# A Helical Minibinder on a DUF35 Domain, One Substitution at a Time

Our target was a DUF35 domain-containing protein from Pseudomonadota, and the sequence we used may be one domain of it. The structures and the outcomes alike were computed predictions; nothing here was tested at the bench.

Target sequence: MSSVQTEIPLDPNSRPHWEAATRGVLLVQRCTDCGTHRFPAAWQCAHCHGRNAEWVALSGLGRIESFCTFHKAYWPSVRDQLPYTVVQVMLDEGVRYMSSMAGNPGPQMQIGLRVRAWFDPVSPTLTLIRFAPADAPAPRS

The binder was a 70-residue helical miniprotein.

Starting design: DEEDFRKQATLAGKVILAAGPEYVDDVLARVPGIDPDSPRVRRIVRRALRRYGSEFGVSREELERYLARL

The predicted pose of the binder on its target:
Amino acid sequence: MSSVQTEIPLDPNSRPHWEAATRGVLLVQRCTDCGTHRFPAAWQCAHCHGRNAEWVALSGLGRIESFCTFHKAYWPSVRDQLPYTVVQVMLDEGVRYMSSMAGNPGPQMQIGLRVRAWFDPVSPTLTLIRFAPADAPAPRS
Amino acid sequence: DEEDFRKQATLAGKVILAAGPEYVDDVLARVPGIDPDSPRVRRIVRRALRRYGSEFGVSREELERYLARL
């Protein structure tokens, strides 16, 4: 489950992540056996195969690892937000997060761009975690 | 850069999983830094489909429809 897939049912095992997002907190699992962070929630650690995890708050800071901008709606939820830029962010804590840029990122969009999480309340019960350049003002809808 | 190329091709696979199997060619044509006709690109995309399919709720059976387009 990722922020670009708001029309796909959210993974119930990741409910703490989505609840925390409504409070402006990026919450992910951390394996208590090896320390690896992960999202979405998983029954077992992919690194060490341990089954014990805790939920921890992350800084929301990271860098763009890959991106692509789309001018066509491949799913209905993005129709009113074209063009939109899908991103894979490497968060500072070492977990990859797939989402989108909040608004138009402008000409500074590139691999390695420093970004911060922006919490986008798309409905009364759902907040998406998008990204903006780390030094940019808060985007407006 | 070889790492950027692999990351872009992997992202293409993840976007395909999100969009659906009918959009394979559309997505491949629009991700910068990859040649959609390259066998190497298609191999990386297939690997991404297999690795990440379950995260997008794509069953092993449904995955075959994605793979058939590659």

In the predicted complex, helix 1 did much of the touching. Along it, the binder's Leu11 lay against the target's Ser66 and Phe67, Val15 met Phe70, and Ala18 and Ala19 sat by Trp75, with Ala19 also reaching Tyr74. Gln8 hydrogen-bonded to the backbone of Phe67. Near the start of that helix, Lys7 formed a salt bridge with the target's Glu65 while sitting close to another positive charge, Arg63. Helix 2 and the loops beside it supplied Tyr23, Asp26, Arg30, Val31 and Pro32, which covered the stretch from Cys68 to Tyr74. Helix 3 added Glu55 against Pro40 and Phe56 against Met98.

So the target offered a strand edge with greasy side chains, some exposed backbone, and a few charges. In each round, one substitution was made to the best design so far, which I'll call the template.

## Round 1: E55D

The first substitution was E55D, on helix 3. Glu55 had rested against the target's Pro40, at the edge of the interface.

The E55D variant was predicted to bind the target much worse, and the template stayed as it was. The model gave no trustworthy placement for Asp55, so there were no new contacts to read. Aspartate keeps the negative charge but is shorter, so it may have lost reach toward Pro40. That is a thin explanation for so large a drop.

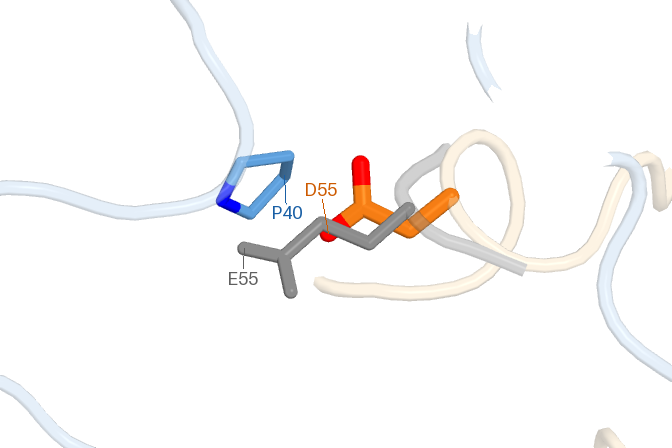
Close-up of E55D with the target's Pro40; the old side chain is gray, the new one orange and the target's residue blue. In every panel, a dashed line is a polar contact in that particular model; the discussion ignores those that don't recur across predictions.

## Round 2: R30W

Next came helix 2, where Arg30 became tryptophan. The arginine had lain along the target's Phe70, its only listed contact.

The predicted outcome for binding was a steep decline, so Arg30 was kept. Again the complex was not placed with confidence, and Trp30 had no contacts we could rely on. An aromatic ring beside Phe70 sounds attractive, but tryptophan is bulky and rigid, and it may not have fitted here.

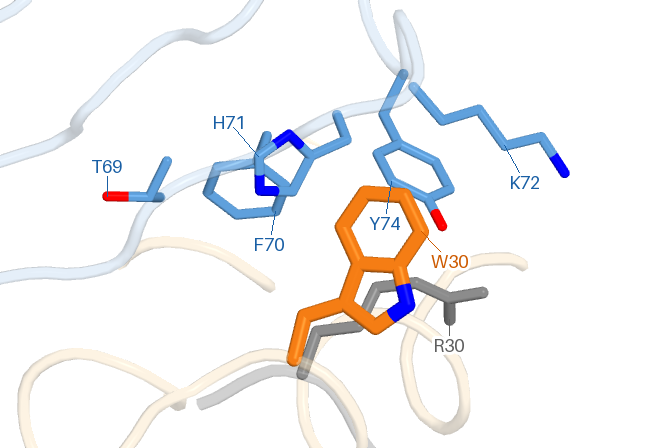
Close-up of R30W with the target's Thr69, Phe70, His71, Lys72 and Tyr74.

## Round 3: L11W

Round three moved to the middle of helix 1 with L11W. Leu11 had touched the target's Ser66 and Phe67, putting a mid-sized greasy side chain against the strand.

Predicted affinity following L11W turned out far lower, and the template was unchanged. No dependable pose emerged for Trp11. Tryptophan is also greasy but much larger than leucine, so size is the likelier problem.

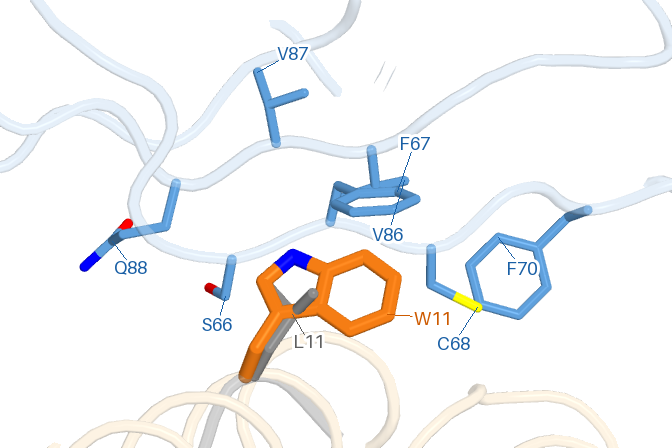
Close-up of L11W, with the variant laid onto the earlier design's pose, near the target's Ser66, Phe67, Cys68, Phe70, Val86, Val87 and Gln88.

## Round 4: L11H

The same position was then changed to histidine. The starting point was again Leu11 against the target's Ser66 and Phe67.

When L11H was modeled, the complex with the target was strongly destabilized, and leucine stayed in the template. The model could not settle His11 into a convincing position. Histidine is more polar than leucine, which probably suited this greasy contact poorly.

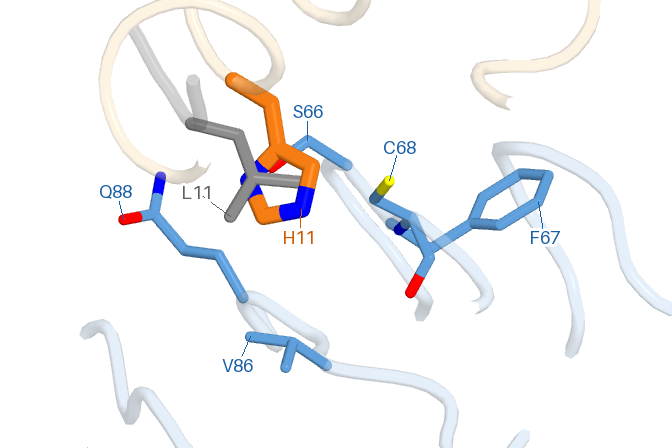
Close-up of L11H with the target's Ser66, Phe67, Cys68, Val86 and Gln88.

## Round 5: V31L

Now to the loop after helix 2, and V31L. Val31 had contacted one target residue, Cys68.

Against the template, the V31L variant lost heavily on predicted affinity, and Val31 was retained. There was no reliable pose from which to read Leu31's contacts. Leucine is just as greasy as valine and only slightly larger, so a tight fit is possible, but the contacts don't establish it.

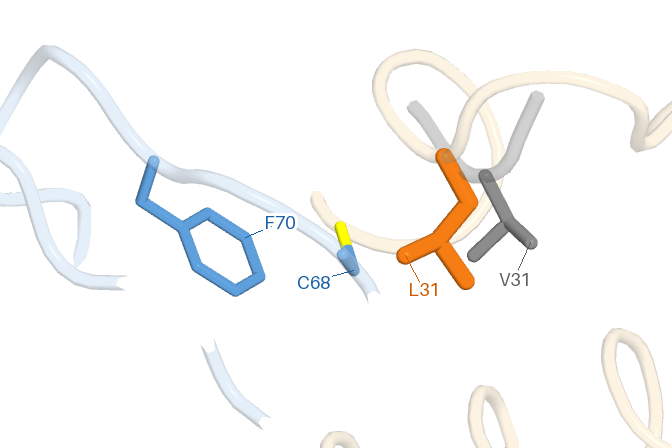
Close-up of V31L with the target's Cys68 and Phe70.

## Round 6: L11E

Back on helix 1, Leu11 was replaced by glutamate. As before, the leucine had been touching the target's Ser66 and Phe67.

The L11E variant was predicted to bind far worse, and it was not carried forward. Glu11 had no confidently modeled contacts. The plain inference is that a negative charge was costly where a greasy side chain had been resting on Phe67.

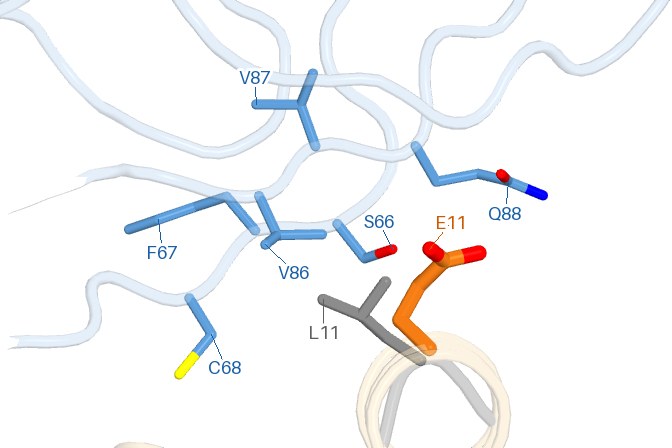
Close-up of L11E, with the variant laid onto the earlier design's pose, near the target's Ser66, Phe67, Cys68, Val86, Val87 and Gln88.

## Round 7: V31R

Position 31 came up again, this time as V31R. The template still had valine there, in contact with the target's Cys68.

The predicted result was a large decline, and the template held. The placement of Arg31 was too uncertain to interpret. Arginine is both long and charged, and either property could have disturbed a small greasy contact.

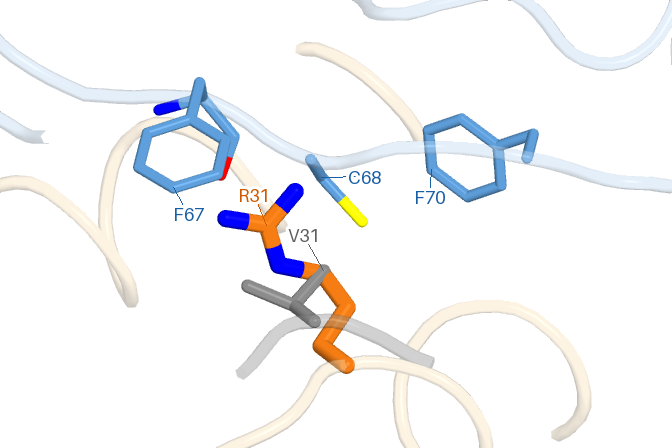
Close-up of V31R, with the variant laid onto the earlier design's pose, near the target's Phe67, Cys68 and Phe70.

## Round 8: R30E

Round eight returned to helix 2 with R30E, which reversed the charge. Arg30 had been lying against the target's Phe70.

Predicted affinity following R30E turned out far higher, and this variant became the new template. Glu30 kept the contact with Phe70 and added hydrogen bonds to the backbone of His71 and to Tyr74. Elsewhere, the backbone of the binder's Asp26 now hydrogen-bonded to Tyr74, Val31 reached Phe70, and Phe56 reached Pro9. The likely reason is that this polar side chain found hydrogen-bonding partners that the arginine had not.

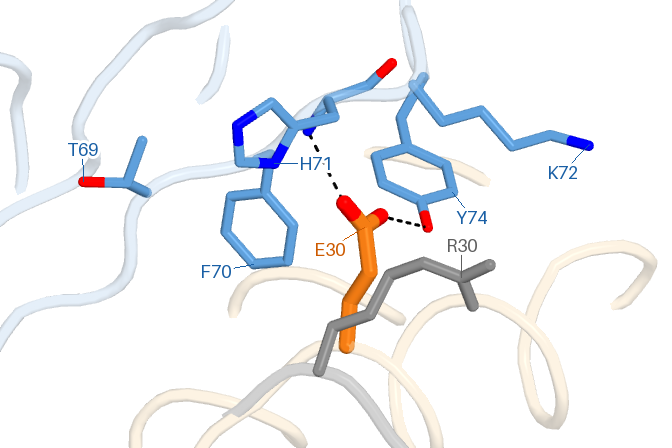
Close-up of R30E with the target's Thr69, Phe70, His71, Lys72 and Tyr74.

## Round 9: D26E

With Glu30 in place, the next substitution was D26E, one turn earlier on helix 2. Asp26 had a salt bridge with the target's Lys72, lay against Tyr74, and hydrogen-bonded to Tyr74 through its backbone.

When D26E was modeled, the complex was essentially unaffected, so the template kept aspartate. Glu26 preserved the salt bridge and the backbone hydrogen bond, and it also lay along Lys72. Both residues carry a negative charge, which probably explains the tie.

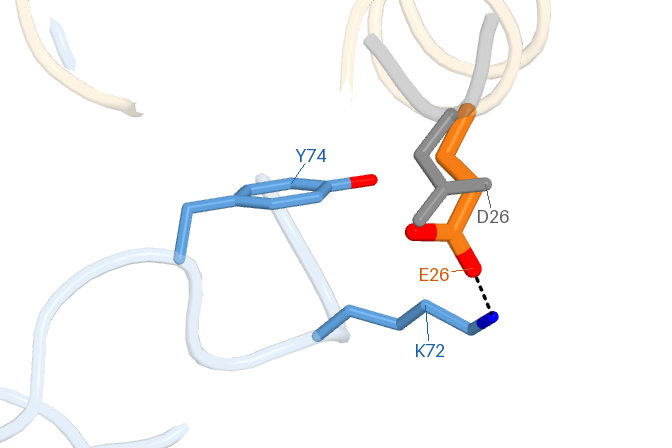
Close-up of D26E with the target's Lys72 and Tyr74.

## Round 10: D26A

The same residue was then cut back to alanine. Asp26 brought the same contacts as before: the salt bridge with Lys72, and both packing and a backbone hydrogen bond to Tyr74.

Against the template, the D26A variant lost on predicted affinity, and Asp26 stayed. Ala26 still touched Tyr74, but the salt bridge and the backbone hydrogen bond were gone. Gln8 gained contacts with Ser66 and Ile111, while Glu55 lost Pro40 and Phe56 lost Pro9. Taken with the previous round, this suggests that a negative charge facing Lys72 was useful.

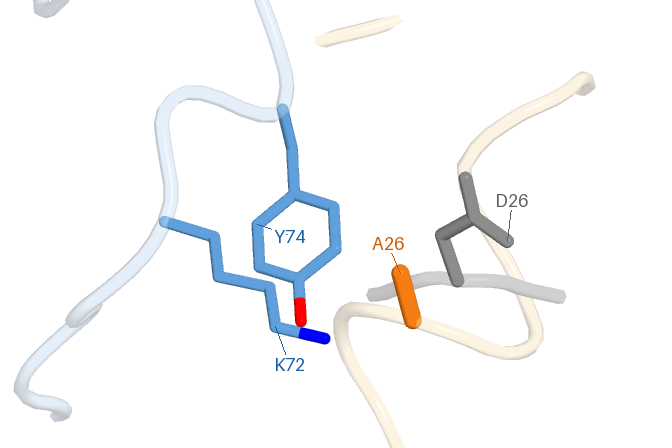
Close-up of D26A with the target's Lys72 and Tyr74.

## Round 11: A18Q

On helix 1, Ala18 became glutamine. The alanine had touched the target's Glu7 and Trp75, and its backbone had hydrogen-bonded to the target's Gln5.

The A18Q variant was predicted to bind about equally well, and the template was left alone. Gln18 kept Trp75 but lost the Glu7 contact and the backbone hydrogen bond. The longer side chain may have compensated at Trp75, though the contact list alone doesn't show it.

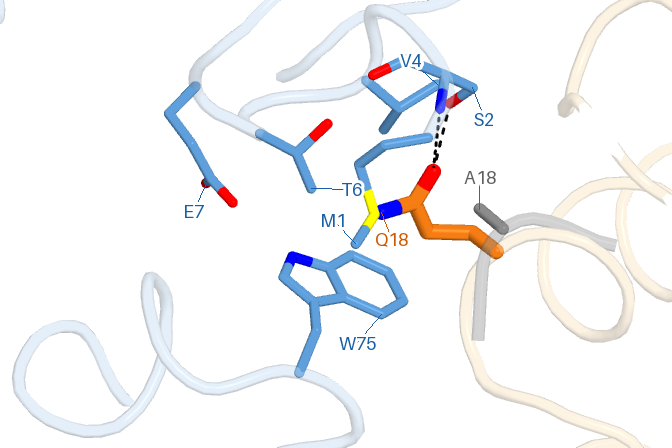
Close-up of A18Q with the target's Met1, Ser2, Val4, Thr6, Glu7 and Trp75.

## Round 12: Q8F

Further up helix 1 came Q8F. Gln8 had made a hydrogen bond from its side chain to the backbone of the target's Phe67.

The predicted outcome was a decline, and glutamine remained in the template. Phe8 touched Ser66, Phe67 and Ile111, so it made more greasy contact than before. However, phenylalanine's side chain cannot hydrogen-bond as glutamine's did, and that loss probably mattered. Val31 also lost Phe70, and Phe56 lost Pro9.

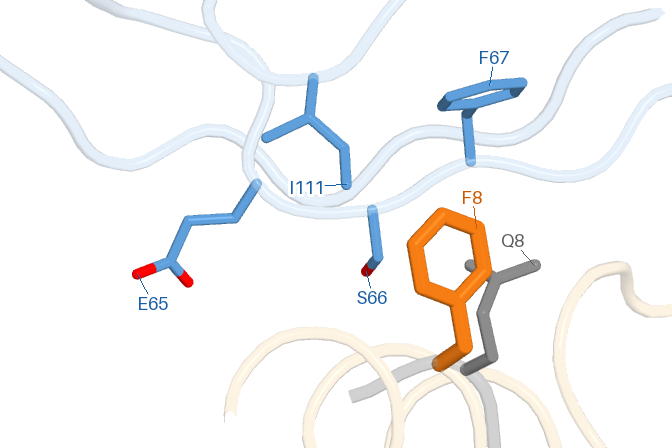
Close-up of Q8F with the target's Glu65, Ser66, Phe67 and Ile111.

## Round 13: A19V

One step along from Ala18, A19V was tried. Ala19 had been sitting against the target's Tyr74.

Predicted affinity following A19V turned out lower, and alanine was kept. Val19 touched both Tyr74 and Trp75, but Ala18 lost Trp75, Val27 lost Tyr74, and Asp26 lost its backbone hydrogen bond to Tyr74. Gln8 gained Ser66 and Phe56 gained Ile8. The bulkier side chain may have gained contact locally at its neighbors' expense.

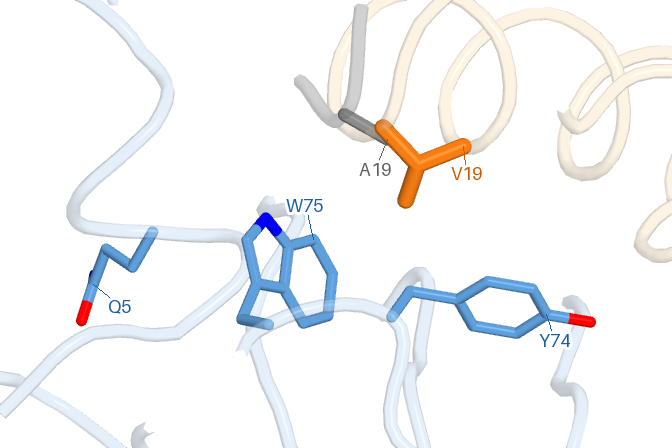
Close-up of A19V with the target's Gln5, Tyr74 and Trp75.

## Round 14: A18S

Position 18 had a second turn, now as A18S. The template's Ala18 contacted Glu7 and Trp75 and hydrogen-bonded to Gln5 through its backbone.

When A18S was modeled, the complex was destabilized, and the template did not change. Ser18 made only marginal contact with Trp75. Gln8 picked up Ser66 and Ile111, while Glu55 lost Pro40 and Phe56 lost Pro9. The backbone hydrogen bond was lost here and in A18Q alike, so it cannot by itself separate the two; weaker contact with Trp75 is the more plausible difference.

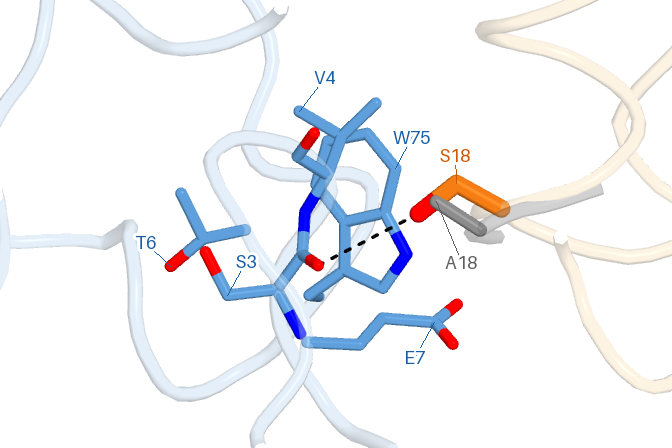
Close-up of A18S with the target's Ser3, Val4, Thr6, Glu7 and Trp75.

## Round 15: Y23H

In the loop between helices 1 and 2, Tyr23 became histidine. The tyrosine had touched the target's Lys72 and Tyr74.

Against the template, the Y23H variant roughly tied on predicted affinity, so tyrosine stayed. His23 kept Tyr74 but not Lys72. Gln8 gained Ser66 and Ile111, and Phe56 lost Pro9. Both side chains are aromatic, which may be why Tyr74 was still served.

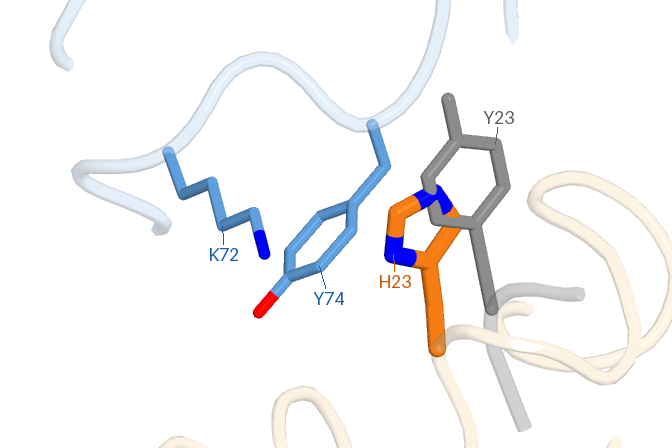
Close-up of Y23H with the target's Lys72 and Tyr74.

## Round 16: K7N

Round sixteen was K7N, near the start of helix 1. Lys7 had touched the target's Glu65 and formed a salt bridge with it.

The K7N variant was predicted to bind better, and it became the template. Asn7 still touched Glu65, without the salt bridge. Gln8 gained Ile111, while the binder's Glu3 now sat near Glu65, a pairing of like charges. On paper that looks like a poor trade, and the contacts don't explain the gain.

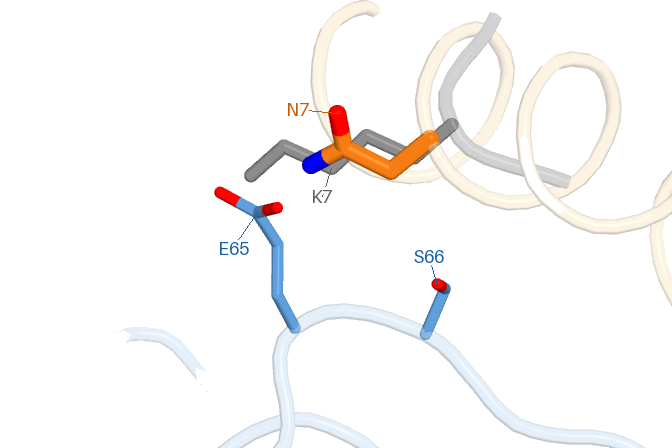
Close-up of K7N with the target's Glu65 and Ser66.

## Where the design ended up

The overall best was the template after K7N, which carried two substitutions, R30E and K7N. It was predicted to bind far better than the starting design.

Final design: DEEDFRNQATLAGKVILAAGPEYVDDVLAEVPGIDPDSPRVRRIVRRALRRYGSEFGVSREELERYLARL

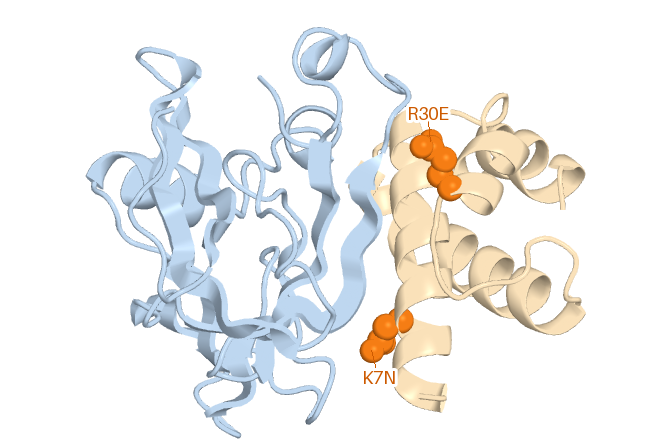
The whole final complex, with the target pale blue, the binder pale orange, and the side chains that differ from the start shown as orange spheres.

## What this target wants from a binder

The predictions favored a binder that matched the strand from Glu65 to Phe70 with compact greasy side chains, and the neighboring loop with negative or hydrogen-bonding ones.

Position 11 wanted leucine: larger, more polar and charged replacements all fell far behind. Position 31 wanted valine, and even leucine was heavily penalized. Position 19 favored small alanine over valine. At position 18, alanine and glutamine were near equals, while serine was worse.

Among the polar positions, 30 gave the clearest lesson. Glutamate, with hydrogen bonds to His71 and Tyr74, far outdid arginine, and tryptophan failed. Position 26 favored a negative charge opposite Lys72, with aspartate and glutamate equivalent. Position 8 favored glutamine, which could bond to the backbone of Phe67. Position 23 accepted either tyrosine or histidine against Tyr74.

Two lessons remain less certain. Position 55 favored glutamate over aspartate by a wide margin, and position 7 favored asparagine over lysine despite a lost salt bridge; neither was well explained. Val15, Val27 and Pro32 also lined the final interface, but they were never varied, so their importance is only presumed.

What the predictions advised against was extra bulk at 11, 19, 30 and 31, charge at 11 and 31, and trading away the hydrogen bond at 8 or the negative charge at 26. They also warned against counting contacts: Phe8 and Val19 each touched more of the target than the residue they replaced, and both were predicted to bind worse.